# An antibody Fv against a PadR regulator, mutation by mutation

The starting design was an antibody Fv directed at a PadR N-terminal domain-containing transcription regulator from Actinomycetes.

Starting design: VH: EVQLLESGGGLVQPGGSLRLSCAASGFTFSFFNMSWVRQAPGKGLEWVSSITEVEGTTYYADSVKGRFTISRDNSKNTLYLQMNSLRAEDTAVYYCARMPLDLDDNPNGRPVWGQGTTVTVSS VL: QAVLTQPASLSASPGASASLTCTLRSGIRVGFNPVYWYQQKPGSPPQYLLRYWTDSNKQQGSGVPSRFSGSKDASANAGILLISGLQSEDEADYYCMIDHRLGYVFGGGTKLTVL

Target: MADGNPQLTPAAFQTLLALAKGRAHGYAIMGFVDEVSGGTDRLGPGTLYRTLGRLVADGLVEEAPDASEDQPHDSRRRYYRLTRAGREVAAREAEFLSRLVAVADQAGLLKRAESA

Here is the predicted structure of the unmutated complex.
Amino acid sequence: MADGNPQLTPAAFQTLLALAKGRAHGYAIMGFVDEVSGGTDRLGPGTLYRTLGRLVADGLVEEAPDASEDQPHDSRRRYYRLTRAGREVAAREAEFLSRLVAVADQAGLLKRAESA
Amino acid sequence: EVQLLESGGGLVQPGGSLRLSCAASGFTFSFFNMSWVRQAPGKGLEWVSSITEVEGTTYYADSVKGRFTISRDNSKNTLYLQMNSLRAEDTAVYYCARMPLDLDDNPNGRPVWGQGTTVTVSS
Amino acid sequence: QAVLTQPASLSASPGASASLTCTLRSGIRVGFNPVYWYQQKPGSPPQYLLRYWTDSNKQQGSGVPSRFSGSKDASANAGILLISGLQSEDEADYYCMIDHRLGYVFGGGTKLTVL
Repeated sequence: MADGNPQLTPAAFQTLLALAKGRAHGYAIMGFVDEVSGGTDRLGPGTLYRTLGRLVADGLVEEAPDASEDQPHDSRRRYYRLTRAGREVAAREAEFLSRLVAVADQAGLLKRAESA
Repeated sequence: EVQLLESGGGLVQPGGSLRLSCAASGFTFSFFNMSWVRQAPGKGLEWVSSITEVEGTTYYADSVKGRFTISRDNSKNTLYLQMNSLRAEDTAVYYCARMPLDLDDNPNGRPVWGQGTTVTVSS
Repeated sequence: QAVLTQPASLSASPGASASLTCTLRSGIRVGFNPVYWYQQKPGSPPQYLLRYWTDSNKQQGSGVPSRFSGSKDASANAGILLISGLQSEDEADYYCMIDHRLGYVFGGGTKLTVL
């Protein structure tokens, strides 16, 4: 393969985008993905946690401490955050997608979305 | 209770240097992103710099990049801002701020502001 | 073009409601951004009021009365701070904030005058 991360799925990329906005419990990540996709590509809990598991295994995401650390251990939320590598991978993917969008625009594939 | 207390402000000539400190208490300092925000006399709020809780990654506004350095000492619960090559337009009240941490609505991660310390850059 | 635009001033009567807007620059969608609101009185530091992202993901600051609430107007690409039952103590400057390009950006602020 031409680079080290050729298989970043849409769900994985959108998860990285959510975590770029802040550390998040899984419910907030699902909410972000729903907002970004306009409700057309929802991320269910099963797919979310499989995606998180892969991103953690790849070193792009890690579990972060809950800001409420003084709470009893059993009630602690599981928060996730980007690693430095995760932020770099997300940035590289975003740059690639930006170039593809520019090409699509020049080819006349983008619908007329007028600025208000 | 959560508190942020800035110090180190003062009067300095253009081209001079100054180091601000912010003492944090009442929360686990190492768990939070920290920022400096300034407000020039009669003006609005301007974000200056941030440092993350993870790996201490730093970010700067274009207006201060290369002149200011943010740092933290988690063992002392202290945030710093080293300001070099000061200009008249750097004159402001400088606030230490605990920035939003979470995408969700975690009540224990809310923003907190310090009282501010005044920096005056004048001949 | 400014990232966040707020009207410079707004006046309203005691007991009425005030709707303060925070308009995001074209290309930055309000639906993707939690909007934070701060109150600042003369001679004092800013104080956190609330954050609004969606109806199911919003946060009230500690001790902030429920008459302060957040919302969004997607068609105007704007965050909204609503203050109902205005009291004279609500006279202050109000700033909005979002995360932007690995930093934070504040609006220019709105001076709210009560009466």

Every structure here was modelled, and every effect rests on a computed assessment of the interface rather than a measurement. Binder residues carry the label VH or VL, and all others belong to the target. Numbering runs sequentially along each chain and follows no antibody scheme.

CDR-H3 lay along a target loop, where VH Leu101 and VH Leu103 made backbone hydrogen bonds with Arg23. Acidic side chains met the basic residues around it: VH Asp102 paired with Arg23, VH Asp104 with Arg77, VH Glu53 with Arg81, VH Glu55 with Arg84, and VL Asp99 with Lys21. VL Phe32 and VL Trp53 rested on the target helix spanning Gly31 to Val36. This design served as the current lead at the outset.

## Round 1: VH L103M

VH L103M was predicted to leave binding about the same. The CDR-H3 leucine had packed against Ala18, Ala24 and Ala28, whereas methionine lay against Lys21 and Gly22. Both made the backbone hydrogen bond with Arg23, which may explain the tolerance. Leucine stayed.

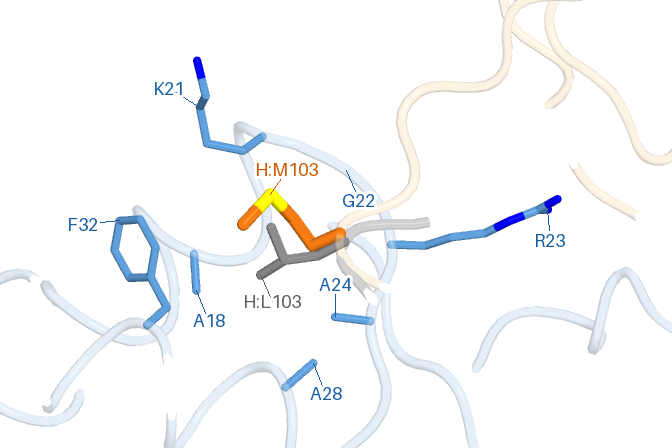
VH L103M, with the old side chain in gray, the new one in orange and target residues, including Ala18, Lys21, Arg23 and Ala28, in blue. These views use one predicted model apiece and draw its polar contacts as dashes; the description keeps to bonds found in a majority of the models.

## Round 2: VL N33Y

In CDR-L1, VL N33Y was expected to hurt binding badly and was dropped. Asparagine had hydrogen-bonded to Lys21, while the tyrosine variant could not be placed on the target with confidence. The large ring may not have fitted where a short amide had reached the lysine.

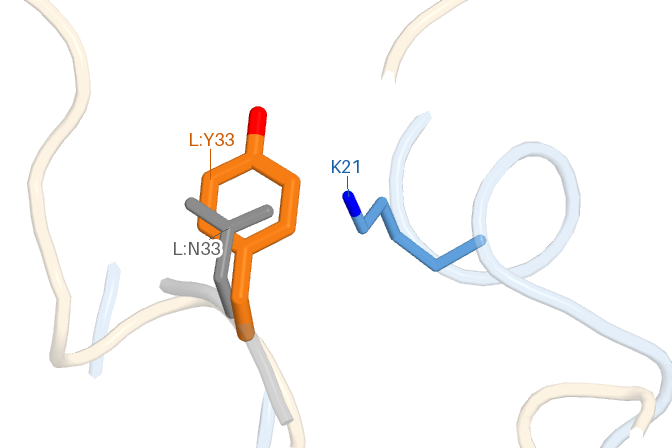
VL N33Y beside target Lys21, with the variant laid onto the earlier design's pose.

## Round 3: VL D99E

Predicted binding hardly moved with VL D99E, and the current lead stood. The CDR-L3 aspartate had formed a salt bridge with Lys21, but glutamate, one methylene longer, only grazed Ala20 and Lys21. That bridge therefore seemed dispensable.

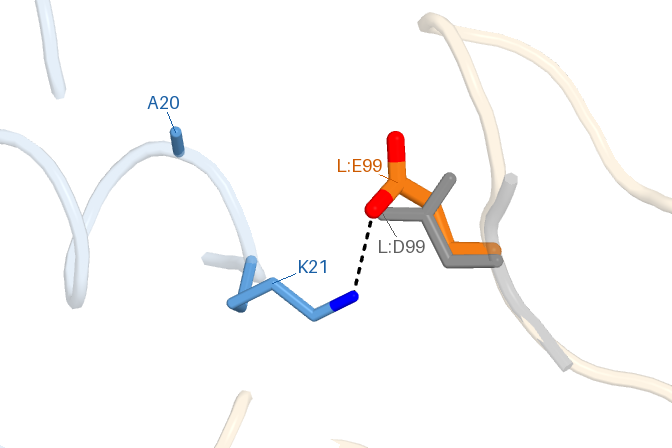
VL D99E with target Ala20 and Lys21.

## Round 4: VH D104V

VH D104V was expected neither to help nor to hurt, and was not kept. Aspartate had paired with Arg77 and met Tyr79 through both a hydrogen bond and packing. Valine instead leaned on His25 and Ala28, so new packing may have offset the lost polar contacts.

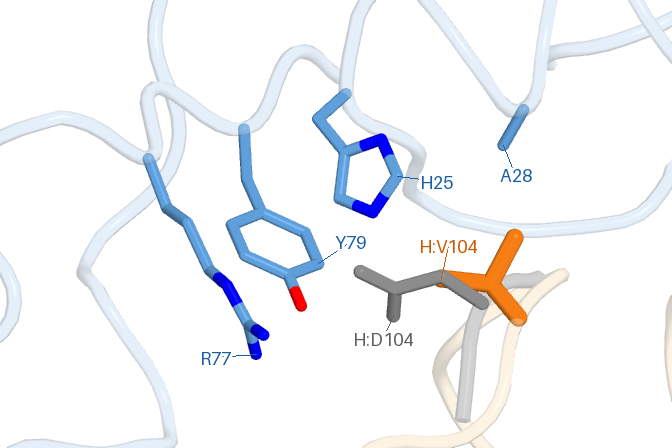
VH D104V with target His25, Ala28, Arg77 and Tyr79.

## Round 5: VH E53M

The CDR-H2 mutation VH E53M was predicted to impair binding severely. Glutamate had formed a salt bridge with Arg81, on a target strand, and with methionine no reliable complex emerged. Methionine has similar reach but no charge, suggesting that the acid mattered in this design. Glutamate was retained.

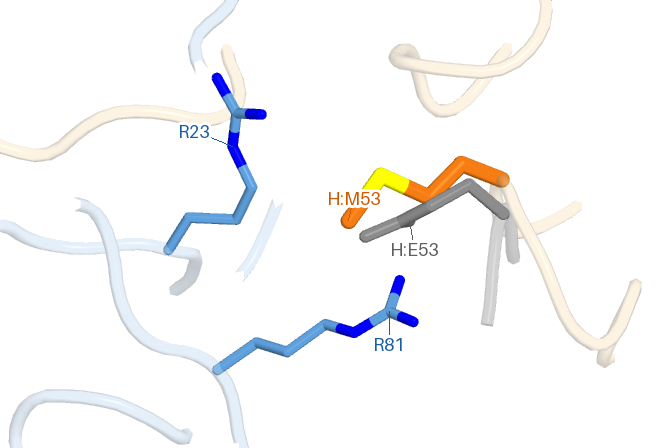
VH E53M with target Arg23 and Arg81.

## Round 6: VH E53D

At the same position, VH E53D made little difference to predicted binding. The shorter acid still paired with Arg81, although VH Phe32 lost its contact with Ala67. Together with the methionine result, this suggested that charge counted for more than length. The current lead was unchanged.

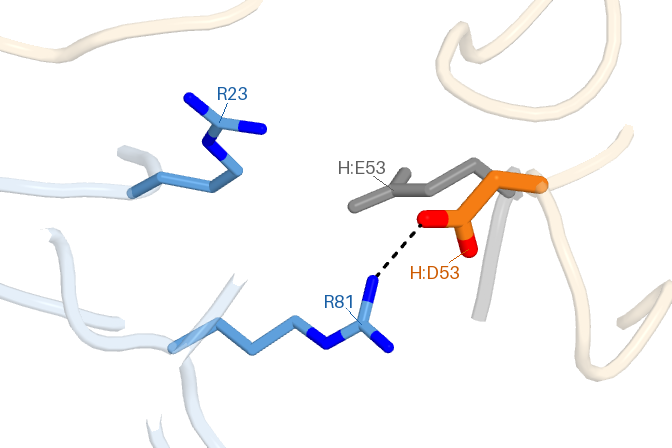
VH E53D with target Arg23 and Arg81.

## Round 7: VH T28R

VH T28R, in CDR-H1, was predicted to be roughly neutral and was set aside. Threonine had only brushed Glu69. Arginine packed against it, formed a salt bridge with it and added a backbone hydrogen bond with Asp70. Ion pairs on exposed loops often barely repay the cost of shedding water, which may have applied here.

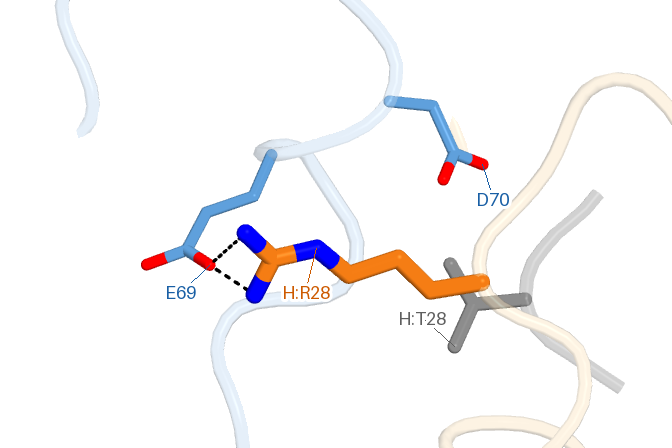
VH T28R with target Glu69 and Asp70.

## Round 8: VL L102E

No real change in binding was expected from VL L102E, which was not adopted. The CDR-L3 leucine had scarcely reached Arg87, and glutamate found no lasting partner despite its complementary charge. VH Phe32 again lost contact with Ala67 at no evident cost.

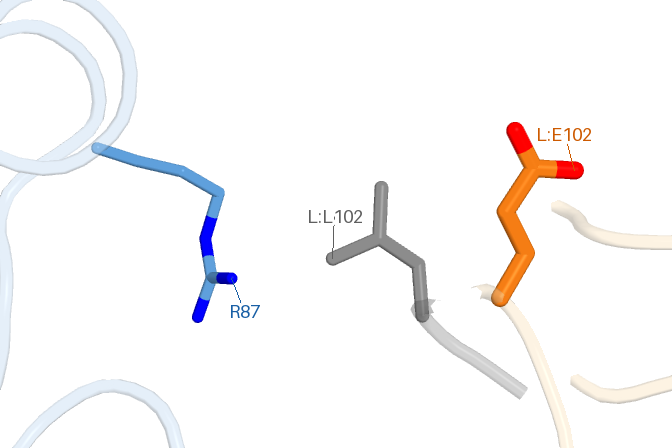
VL L102E with target Arg87.

## Round 9: VL F32K

VL F32K was predicted to impair binding sharply, so phenylalanine remained. Its ring had covered Glu35 and Val36 on the target helix, whereas the lysine variant had no dependable placement. Although lysine might seem a natural partner for Glu35, this patch apparently needed a broad nonpolar surface more than an opposite charge.

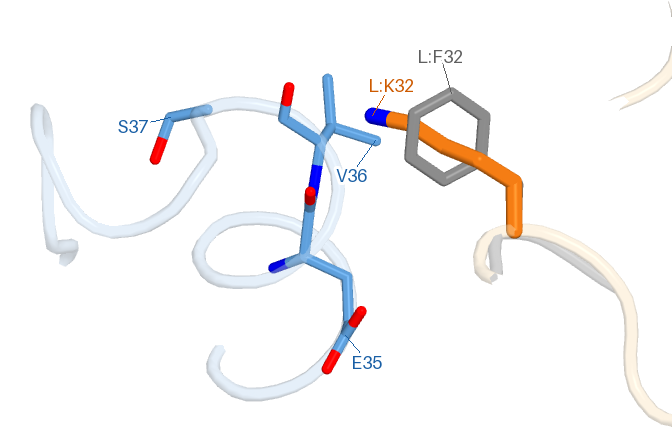
VL F32K near target Glu35, Val36 and Ser37, with the variant laid onto the earlier design's pose.

## Round 10: VH L101V, VH N106S and VL G31A

Together, VH L101V, VH N106S and VL G31A left predicted binding about level, and none was carried forward. VH Val101 kept leucine's packing and backbone hydrogen bond with Arg23. VH Ser106 gave up asparagine's hydrogen bonds to Asp66 and Tyr79 and rested against Tyr79. VL Ala31, like glycine, only skimmed Glu35, while VH Asn108 gained packing on Ala67. Opposing effects could have cancelled.

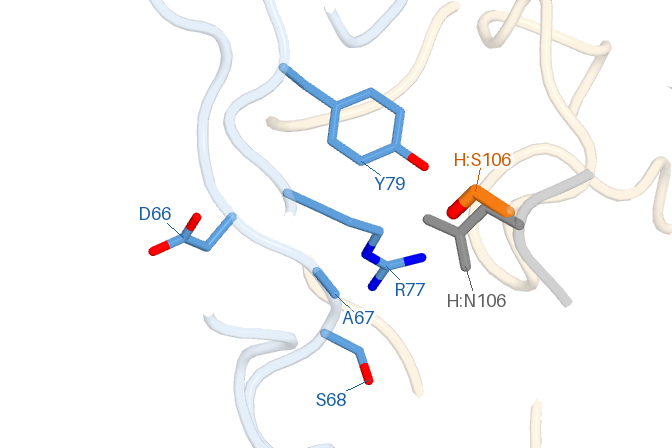
VH N106S with target Asp66, Ala67, Ser68, Arg77 and Tyr79.

## Round 11: VH N33R

VH N33R was predicted to improve binding, and the variant became the current lead. Neither asparagine nor arginine held a steady target contact from this CDR-H1 position. Elsewhere, VH Leu103 gained packing on Gly22, and VH Asn106 packed against Tyr79 as VH Asp102 ceased to. The effect may have been indirect, through CDR-H3, but the contacts did not settle it.

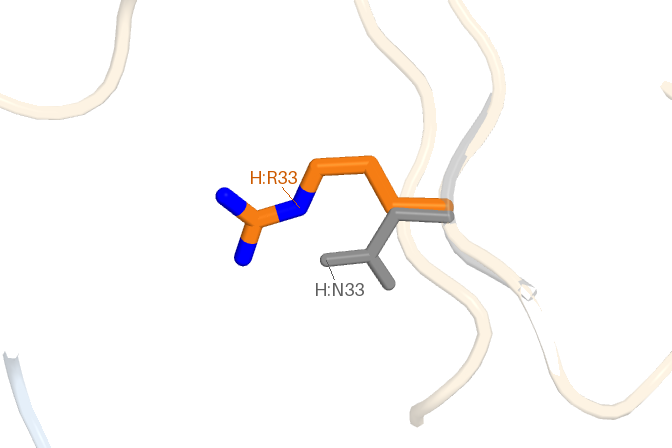
VH N33R, with no target residue close enough to be drawn.

## Round 12: VL F32K

Tried again with VH Arg33 in place, VL F32K was expected to hurt binding greatly and was discarded. Removing the ring from Glu35 and Val36 once more left no trustworthy pose, so the VH change had apparently not relieved the need for that packing.

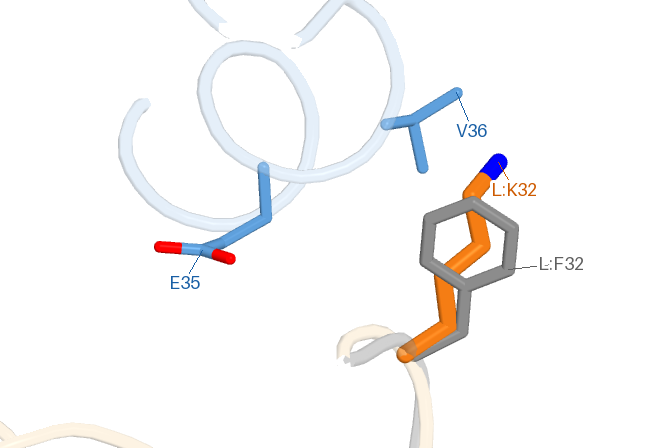
VL F32K near target Glu35 and Val36, with the variant laid onto the earlier design's pose.

## Round 13: VH N108L

In CDR-H3, VH N108L was predicted to impair binding, and asparagine stayed. In the current lead it touched Ser68 and Gln71 only lightly, and leucine packed against both. However, VH Glu53 lost its salt bridge with Arg81, and VH Asp104 lost its hydrogen bond and packing with His25. Closer local contact may have come at the expense of the wider fit.

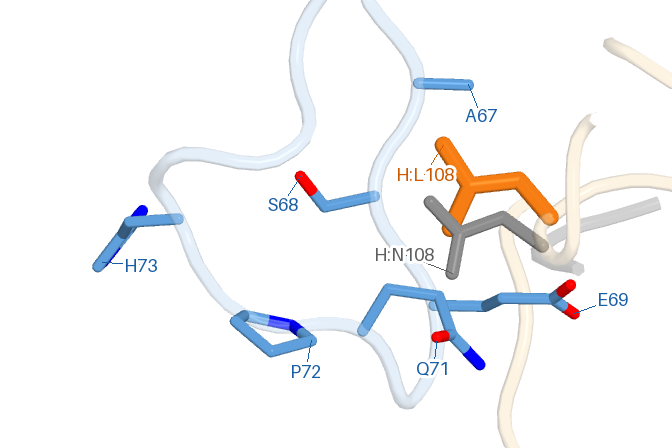
VH N108L with target residues including Ala67, Ser68, Glu69 and Gln71.

## Round 14: VH D102G

VH D102G was expected to help binding and joined VH N33R in the current lead. Aspartate had formed a salt bridge with Arg23, while glycine merely grazed Lys21. VH Leu101 lost its backbone hydrogen bond with Arg23 and packed on Lys21, as VH Asp104 took up backbone bonding and packing with Arg23. Glycine's flexibility plausibly let CDR-H3 settle differently.

VH Glu55 also lost its packing on Arg84, and VH Glu53 its bridge to Arg81. That bridge was thus not essential in every arrangement.

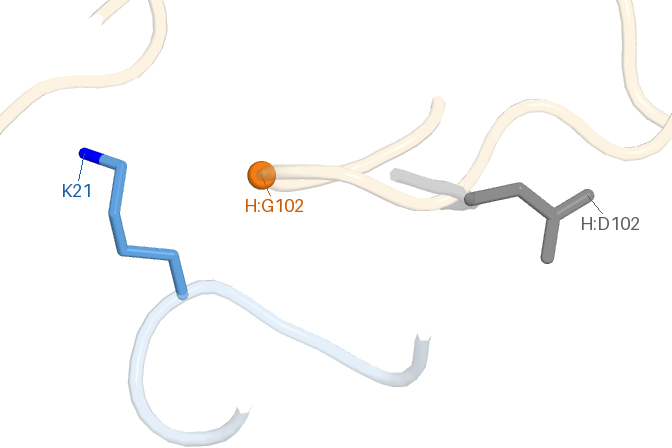
VH D102G beside target Lys21, with the old binder laid onto the new pose.

## Round 15: VH F31Y, VH E55D and VH G109S

The combination of VH F31Y, VH E55D and VH G109S was predicted to improve binding, and all three were kept. VH Tyr31 preserved phenylalanine's backbone hydrogen bond to Arg23 and its packing on Asp66 and Ala67, and also reached Pro65. VH Asp55 packed and formed a salt bridge with Arg84, which glutamate had by then barely met. VH Ser109 brushed Arg23 and Ala67, where glycine had held no steady contact.

Elsewhere, VH Arg33 gained a hydrogen bond to the Lys21 backbone, VH Leu101 shifted from Lys21 to Arg23, and VH Asp104 packed on Tyr79. VH Leu103 left Ala18, and VL Asp99 lost its salt bridge with Lys21. No single mutation could be credited.

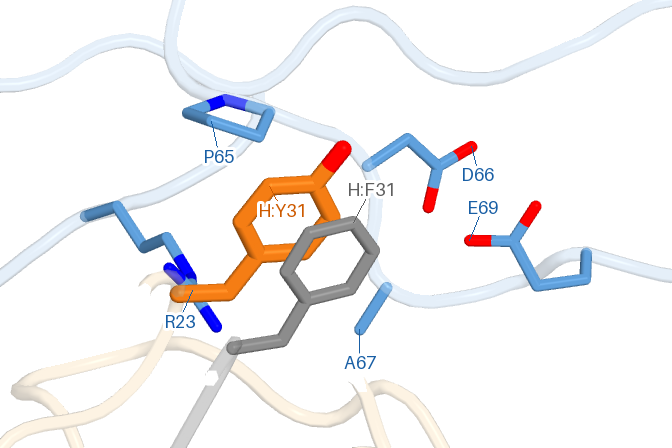
VH F31Y with target Arg23, Pro65, Asp66, Ala67 and Glu69.

## The resulting design

The best design of the series carried VH F31Y, N33R, E55D, D102G and G109S, with VL unchanged. It was predicted to bind far better than the start, and its interface was modelled with confidence.

Final design: VH: EVQLLESGGGLVQPGGSLRLSCAASGFTFSYFRMSWVRQAPGKGLEWVSSITEVDGTTYYADSVKGRFTISRDNSKNTLYLQMNSLRAEDTAVYYCARMPLGLDDNPNSRPVWGQGTTVTVSS VL: QAVLTQPASLSASPGASASLTCTLRSGIRVGFNPVYWYQQKPGSPPQYLLRYWTDSNKQQGSGVPSRFSGSKDASANAGILLISGLQSEDEADYYCMIDHRLGYVFGGGTKLTVL

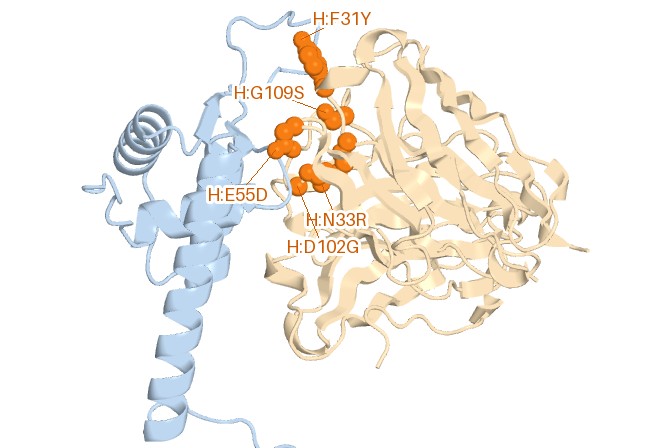
The whole final complex, with the target in pale blue, the binder in pale orange and side chains that differ from the start as orange spheres.

## What this target wants from a binder

The predictions favored a binder that held the target loop from Lys21 to His25 through backbone hydrogen bonds as well as side chains. In the final model, VH Arg33 and a flexible VH Gly102 bonded to the Lys21 backbone, VH Asp104 engaged Arg23, and VH Asp105 reached His25 and Arg77. Aliphatic residues suited VH positions 101 and 103, with some latitude in shape.

Around that core, the predictions favored aromatic rings on the target helix, from VL Phe32 and the unvaried VL Trp53, and a compact polar VL Asn33 beside Lys21. Either acid served at VH position 53, although its bridge to Arg81 did not persist. VH Tyr31 on Pro65 to Ala67 and VH Asp55 at Arg84 were favored only as a set with VH Ser109.

The changes to avoid were lysine at VL 32, tyrosine at VL 33, methionine at VH 53 and, less severely, leucine at VH 108. Adding a salt bridge did not by itself improve predicted binding, and giving one up could be worthwhile when the surrounding loop found another fit.